# A nanobody against a LytTR family domain

A leucine on a helix of the target, a LytTR family DNA-binding domain-containing protein from an unclassified Chitinophaga, lay at the center of the site covered by the starting nanobody. Every structure and outcome described here was computed, and none was measured.

Target: MNDILFVEAMENYAAIHVPDRKIITHLTLKMLQEHLPATSFVQPHKSYLVAIDKINSIEGNTLYVGAFQIPVSKYQKEETLQRILHNRFLKR

Starting nanobody: QVQLQESGGGLVQAGGSLRLSCAASGSSISNYIAGWYRQAPGKQREFVAISLLDVSRYAGSVKGRFTISRDNAKNTVYLQMNSLEPEDTAVYYCNVLMNGRDYWGQGTQVTVSA

Numbering runs sequentially along each chain, without an antibody scheme. That leucine, target L85, formed a hydrophobic patch with I58, L81 and I84, bordered by polar and charged residues. All edits were to the binder, and each variant was built on and compared with the template, the best design so far.

## The strand beside CDR1

N31R replaced an asparagine that touched target I58 and E59 and shared a backbone hydrogen bond with I58. Given this edit, the model expected improved binding, and the variant became the template. The arginine kept the backbone bond, hydrogen-bonded to target S57, reached Y64 and formed a salt bridge with E59. Its length and positive charge probably suited this acidic edge.

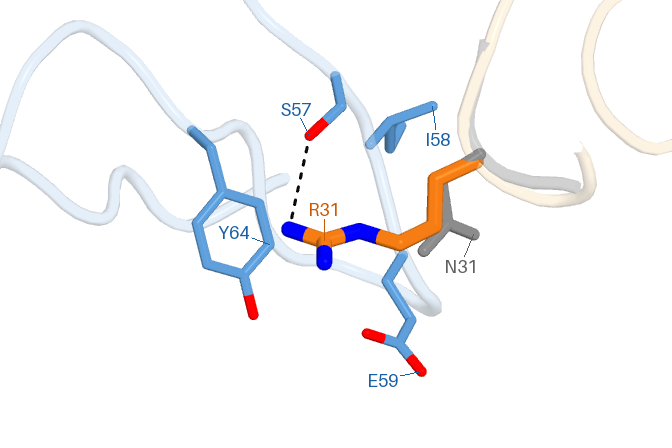
N31R beside target S57, I58, E59 and Y64, with the old side chain gray, the new one orange and target residues blue. Only one of the repeated predictions is pictured each time, with dashes for its possible hydrogen bonds; only those that persist from model to model count as bonds in the text.

## The hydrophobic patch and its borders

I33L/L97Y changed an isoleucine resting on target L85 and R88 and a leucine against R88. Relative to the template, the pair made the predicted interaction much weaker. No reliable pose emerged, so neither edit could be singled out.

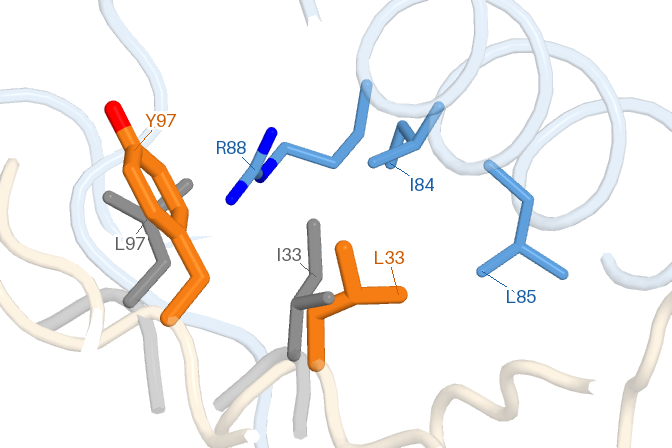
I33L/L97Y near target I84, L85 and R88.

I50V/L52Y altered two CDR2 residues: I50 touched target L85 and R88, while L52 sat among I58, L81, I84 and L85. Predicted affinity stood far below the template's. The binder could not be placed with confidence; a bulky, polar tyrosine may have fitted the patch poorly, although I50V could also have contributed.

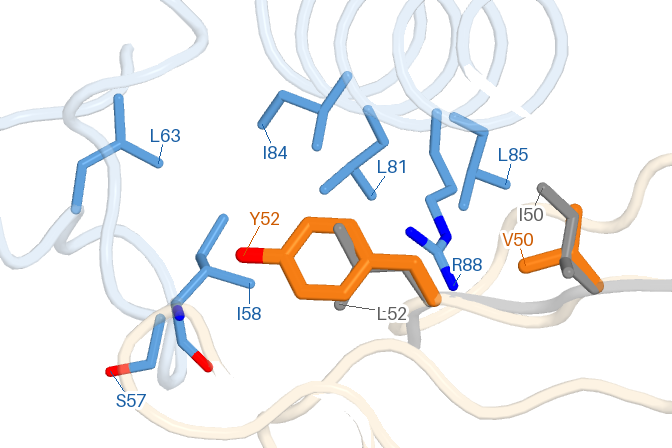
I50V/L52Y laid onto the earlier pose, near target I58, L81, I84, L85 and R88.

L52F changed only that leucine in the patch. The model expected greatly diminished binding and found no dependable pose. Phenylalanine is also hydrophobic, so its size and rigid shape were the likelier problem.

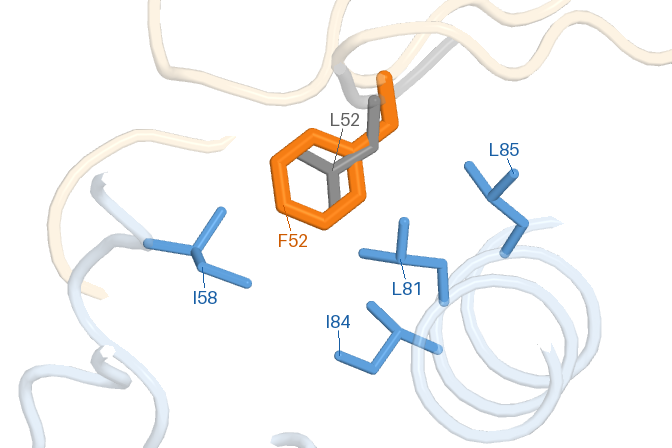
L52F among target I58, L81, I84 and L85.

R31Q/D102S replaced the residues forming salt bridges with target E59 and R88, respectively. The computed interaction became much weaker, and the pose was uncertain. Losing both charge pairs was a plausible cause, though their shares were not separated.

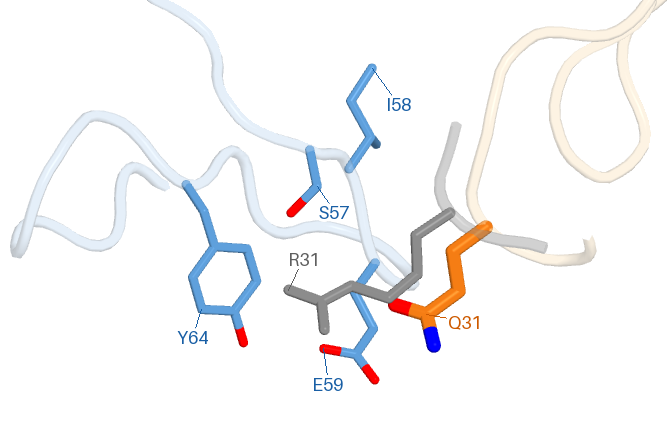
R31Q beside target S57, I58, E59 and Y64.

I33A shortened the side chain lying on target L85 and R88. Predicted affinity fell far below that of the template, with no trustworthy pose. Alanine probably left too little surface to cover the leucine and the arginine's hydrocarbon stem.

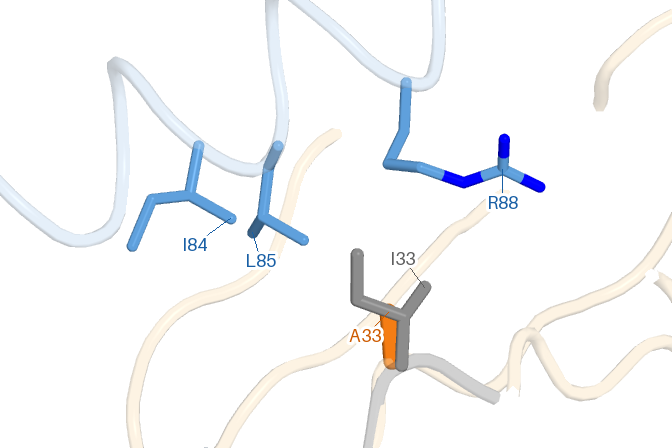
I33A near target I84, L85 and R88.

R57G removed a side chain that lay along target L85 and H86. The model expected much poorer binding and did not settle on a pose. Glycine offered no side chain to cover the helix and may also have loosened the binder's backbone.

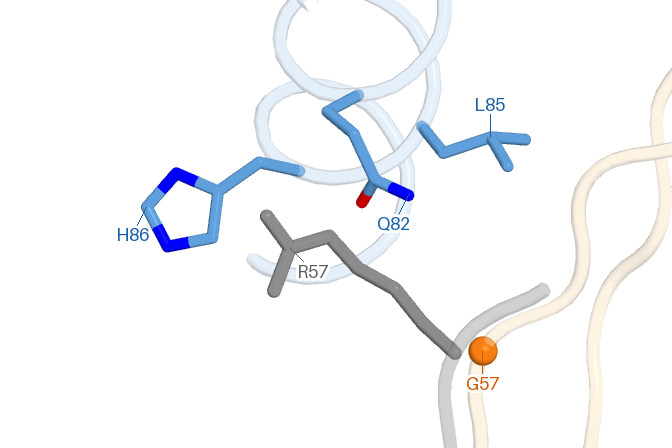
R57G near target Q82, L85 and H86.

S51W/V55L enlarged a serine that grazed target L85 and a valine touching L81, Q82 and L85. The modelled interaction was far weaker. Without a reliable pose, crowding by either larger residue remained only a conjecture.

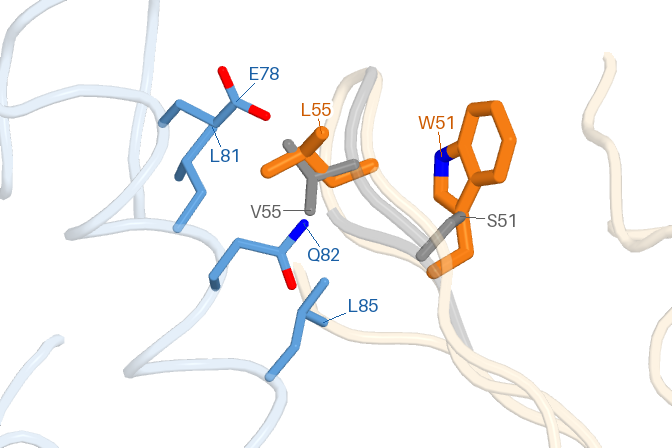
S51W/V55L near target E78, L81, Q82 and L85.

S56K/R57D changed a serine at the fringe of target L85 and the arginine along L85 and H86. Computed affinity stood well below the template's, and the binder's position was unresolved. A short carboxylate may have covered the helix poorly, but the lysine's effect was not isolated.

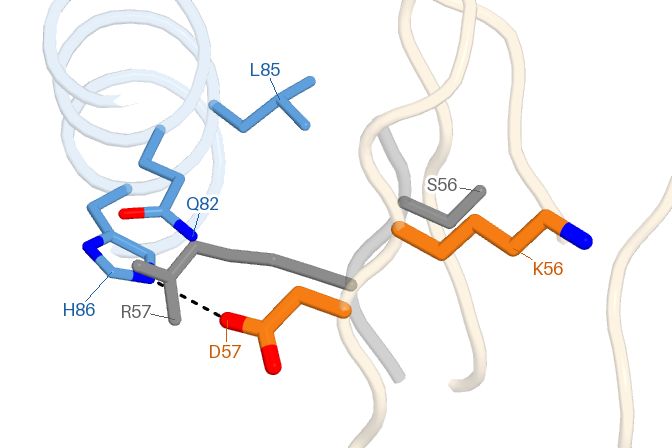
S56K/R57D near target Q82, L85 and H86.

Y32F/S56A removed hydroxyl groups from the tyrosine against target S57 and the serine near L85. The model expected essentially unaltered binding, and the template was retained. F32 still touched target S57, while A56 brushed Q82 and L85, suggesting that neither hydroxyl mattered much here.

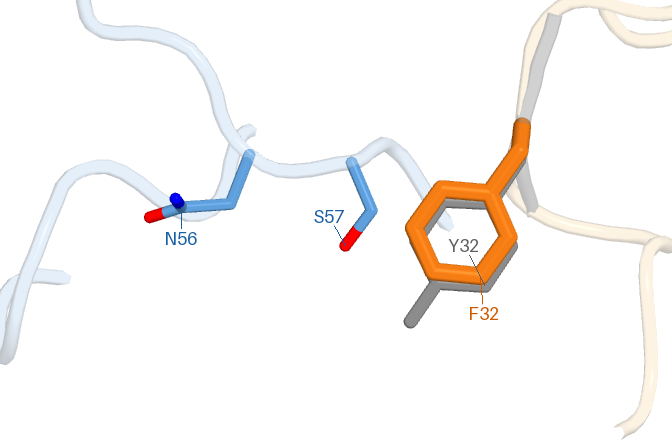
Y32F beside target N56 and S57.

L52V shortened the leucine among target I58, L81, I84 and L85. This made the predicted interaction weaker. Valine kept L81 and L85 but no longer reached I58 or I84, apparently underfilling the patch.

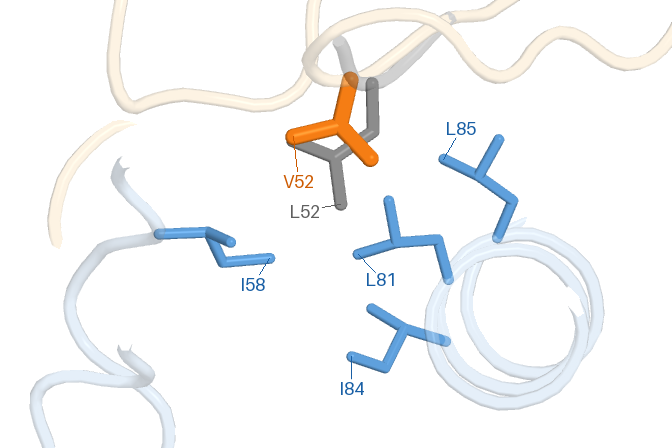
L52V among target I58, L81, I84 and L85.

## The helix around H86, R88 and F89

I50Y/V55A changed the isoleucine on target L85 and R88 and the valine on L81, Q82 and L85. Predicted affinity stood far above the template's, and this variant took its place. Y50 lay against target R88 and F89, and A55 touched only L81. Binder R57 also reached F89, while binder D54 came near the like-charged target E78. An aromatic ring suits both arginine and phenylalanine as neighbors, but the smaller residue at 55 may equally have helped the binder settle.

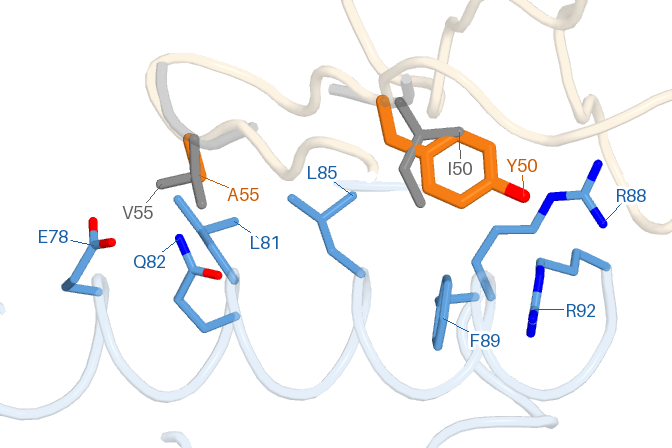
I50Y/V55A near target E78, L81, Q82, L85, R88 and F89.

R57Y/L97D replaced the arginine that now touched target L85, H86 and F89 and hydrogen-bonded to H86, along with the leucine against R88. The model expected improved binding, so both edits entered the template. Y57 preserved the arginine's contacts, D97 formed a salt bridge with target R88, and binder S56 gained a backbone hydrogen bond to Q82. The new charge pair, the ring's fit or both could have been responsible.

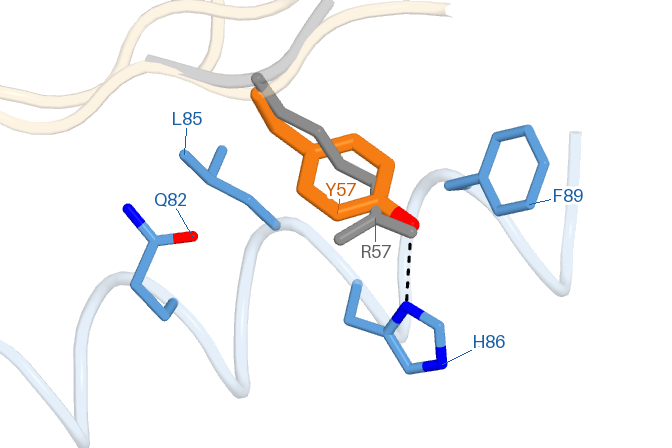
R57Y near target Q82, L85, H86 and F89.

L53I/D97L changed a leucine against target I58 and L81 and the aspartate paired with R88. The predicted interaction became much weaker, and no credible pose remained. The salt bridge was necessarily lost, but earlier templates had held a pose with L97, so isoleucine's different branching may also have mattered.

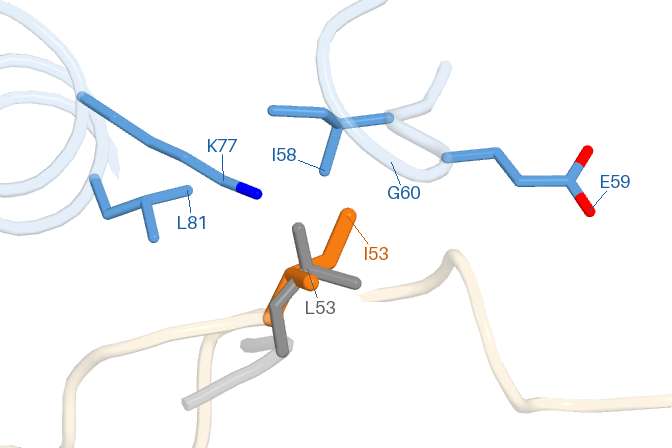
L53I laid onto the earlier pose, near target I58, E59, G60, K77 and L81.

## Across the strand and helix

L52F/S56Y replaced the leucine in the patch and the serine whose backbone bonded to target Q82. Computed affinity stood far below the template's. Both positions kept their partners, and binder Y50 gained target L85, though F47 lost R92. The contacts did not explain so large a drop, but it agreed with the earlier result for L52F alone.

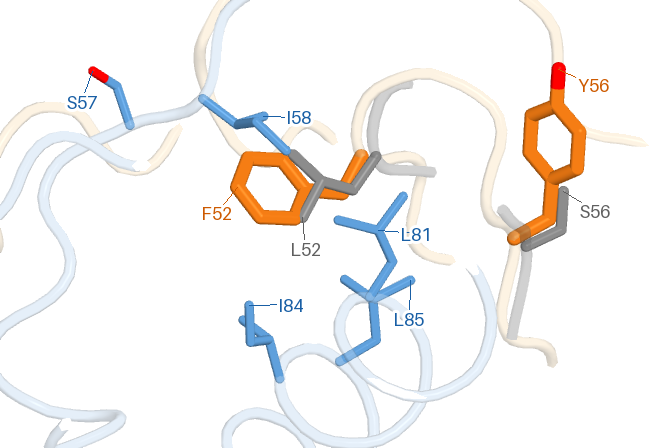
L52F/S56Y near target S57, I58, L81, I84 and L85.

R31Q/L52M changed the arginine paired with target E59 and the same leucine. The model expected diminished binding. Q31 hydrogen-bonded to target S57 and E59 but lacked the salt bridge and the Y64 contact, while M52 retained the leucine's partners. Target R92 lost binder F47 and paired with D102. The missing charge at 31 was a plausible cause, although methionine's flexibility could also have carried a cost.

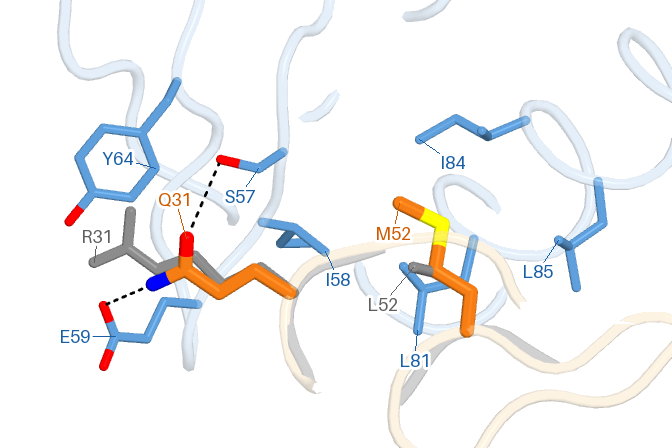
R31Q/L52M near target S57, I58, E59, Y64, L81, I84 and L85.

Y57L/N99H replaced the tyrosine on target L85, H86 and F89 and an asparagine that grazed target N56. The modelled interaction was weaker. L57 lost F89 and the hydrogen bond to H86, and H99 made no lasting contact. Target R92 exchanged binder F47 for a hydrogen bond with Y37. Leucine's shorter reach and lack of a polar group probably contributed.

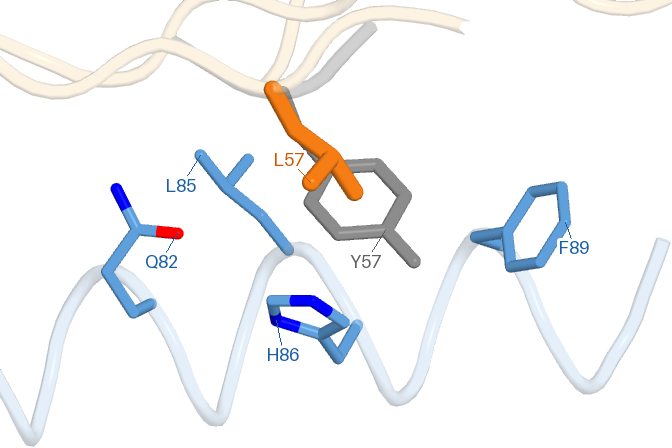
Y57L near target Q82, L85, H86 and F89.

Y50I/Y57R restored the starting residues in place of two tyrosines, one on target R88 and F89 and the other on L85, H86 and F89. Predicted affinity fell far below the template's. I50 touched only L85, while R57 kept L85 and H86, including the hydrogen bond. Neither reached F89, and the loss of that coverage was a likely cause.

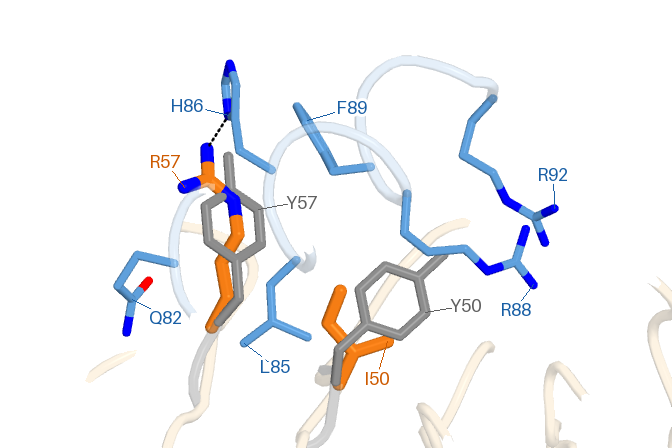
Y50I/Y57R near target L85, H86, R88 and F89.

I33V/N95G shortened two residues at target R88: I33 touched it and L85, and N95 hydrogen-bonded to it. The model expected greatly diminished binding. V33 kept only L85, and G95 had no steady contact. Binder Y57 also lost its bond to H86, and binder R45 approached the like-charged target R92. Together the edits probably left R88 poorly supported.

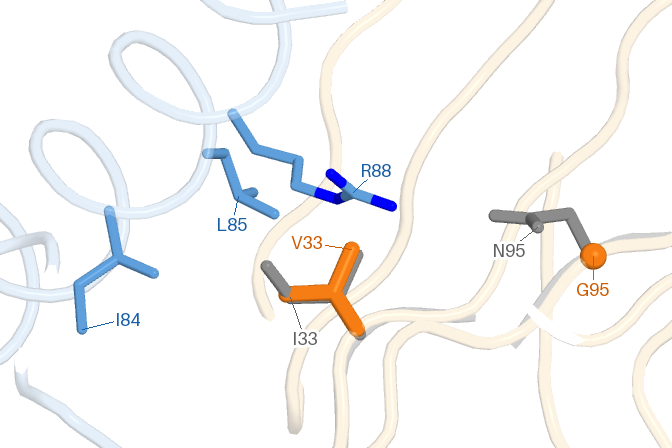
I33V/N95G near target I84, L85 and R88.

## The interface as a whole

The best design carried N31R/I50Y/V55A/R57Y/L97D. Its interface was modelled with confidence, and its predicted binding was far better than that of the starting nanobody.

Final nanobody: QVQLQESGGGLVQAGGSLRLSCAASGSSISRYIAGWYRQAPGKQREFVAYSLLDASYYAGSVKGRFTISRDNAKNTVYLQMNSLEPEDTAVYYCNVDMNGRDYWGQGTQVTVSA

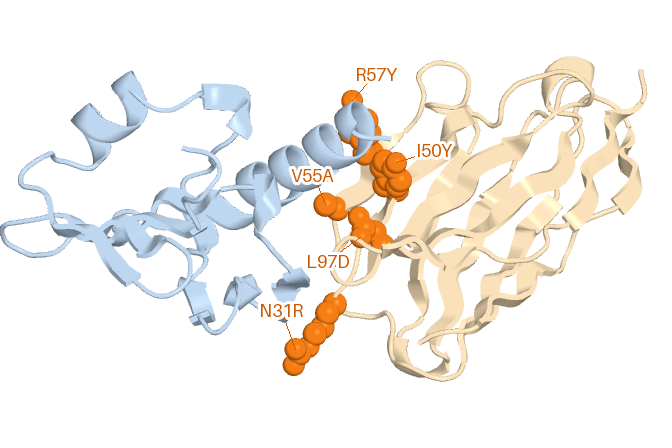
The final complex, with the target pale blue, the binder pale orange and side chains that differ from the start as orange spheres.

The predictions favored closely fitted aliphatic side chains on the patch of target I58, L81, I84 and L85, supplied by binder I33, L52 and L53. At the strand, they favored a long, positive side chain at 31 facing target E59. Along the helix, the preferred combination was tyrosines at 50 and 57 covering target F89, a hydrogen bond from 57 to H86, and a small alanine at 55. Target R88 was best served by binder N95 together with the acidic D97 and D102, although several of these preferences rested on paired edits.

The predictions argued against aromatic or shorter residues at 52, trimming I33, removing the side chain at 57, and giving up the charged partners of target E59 and R88.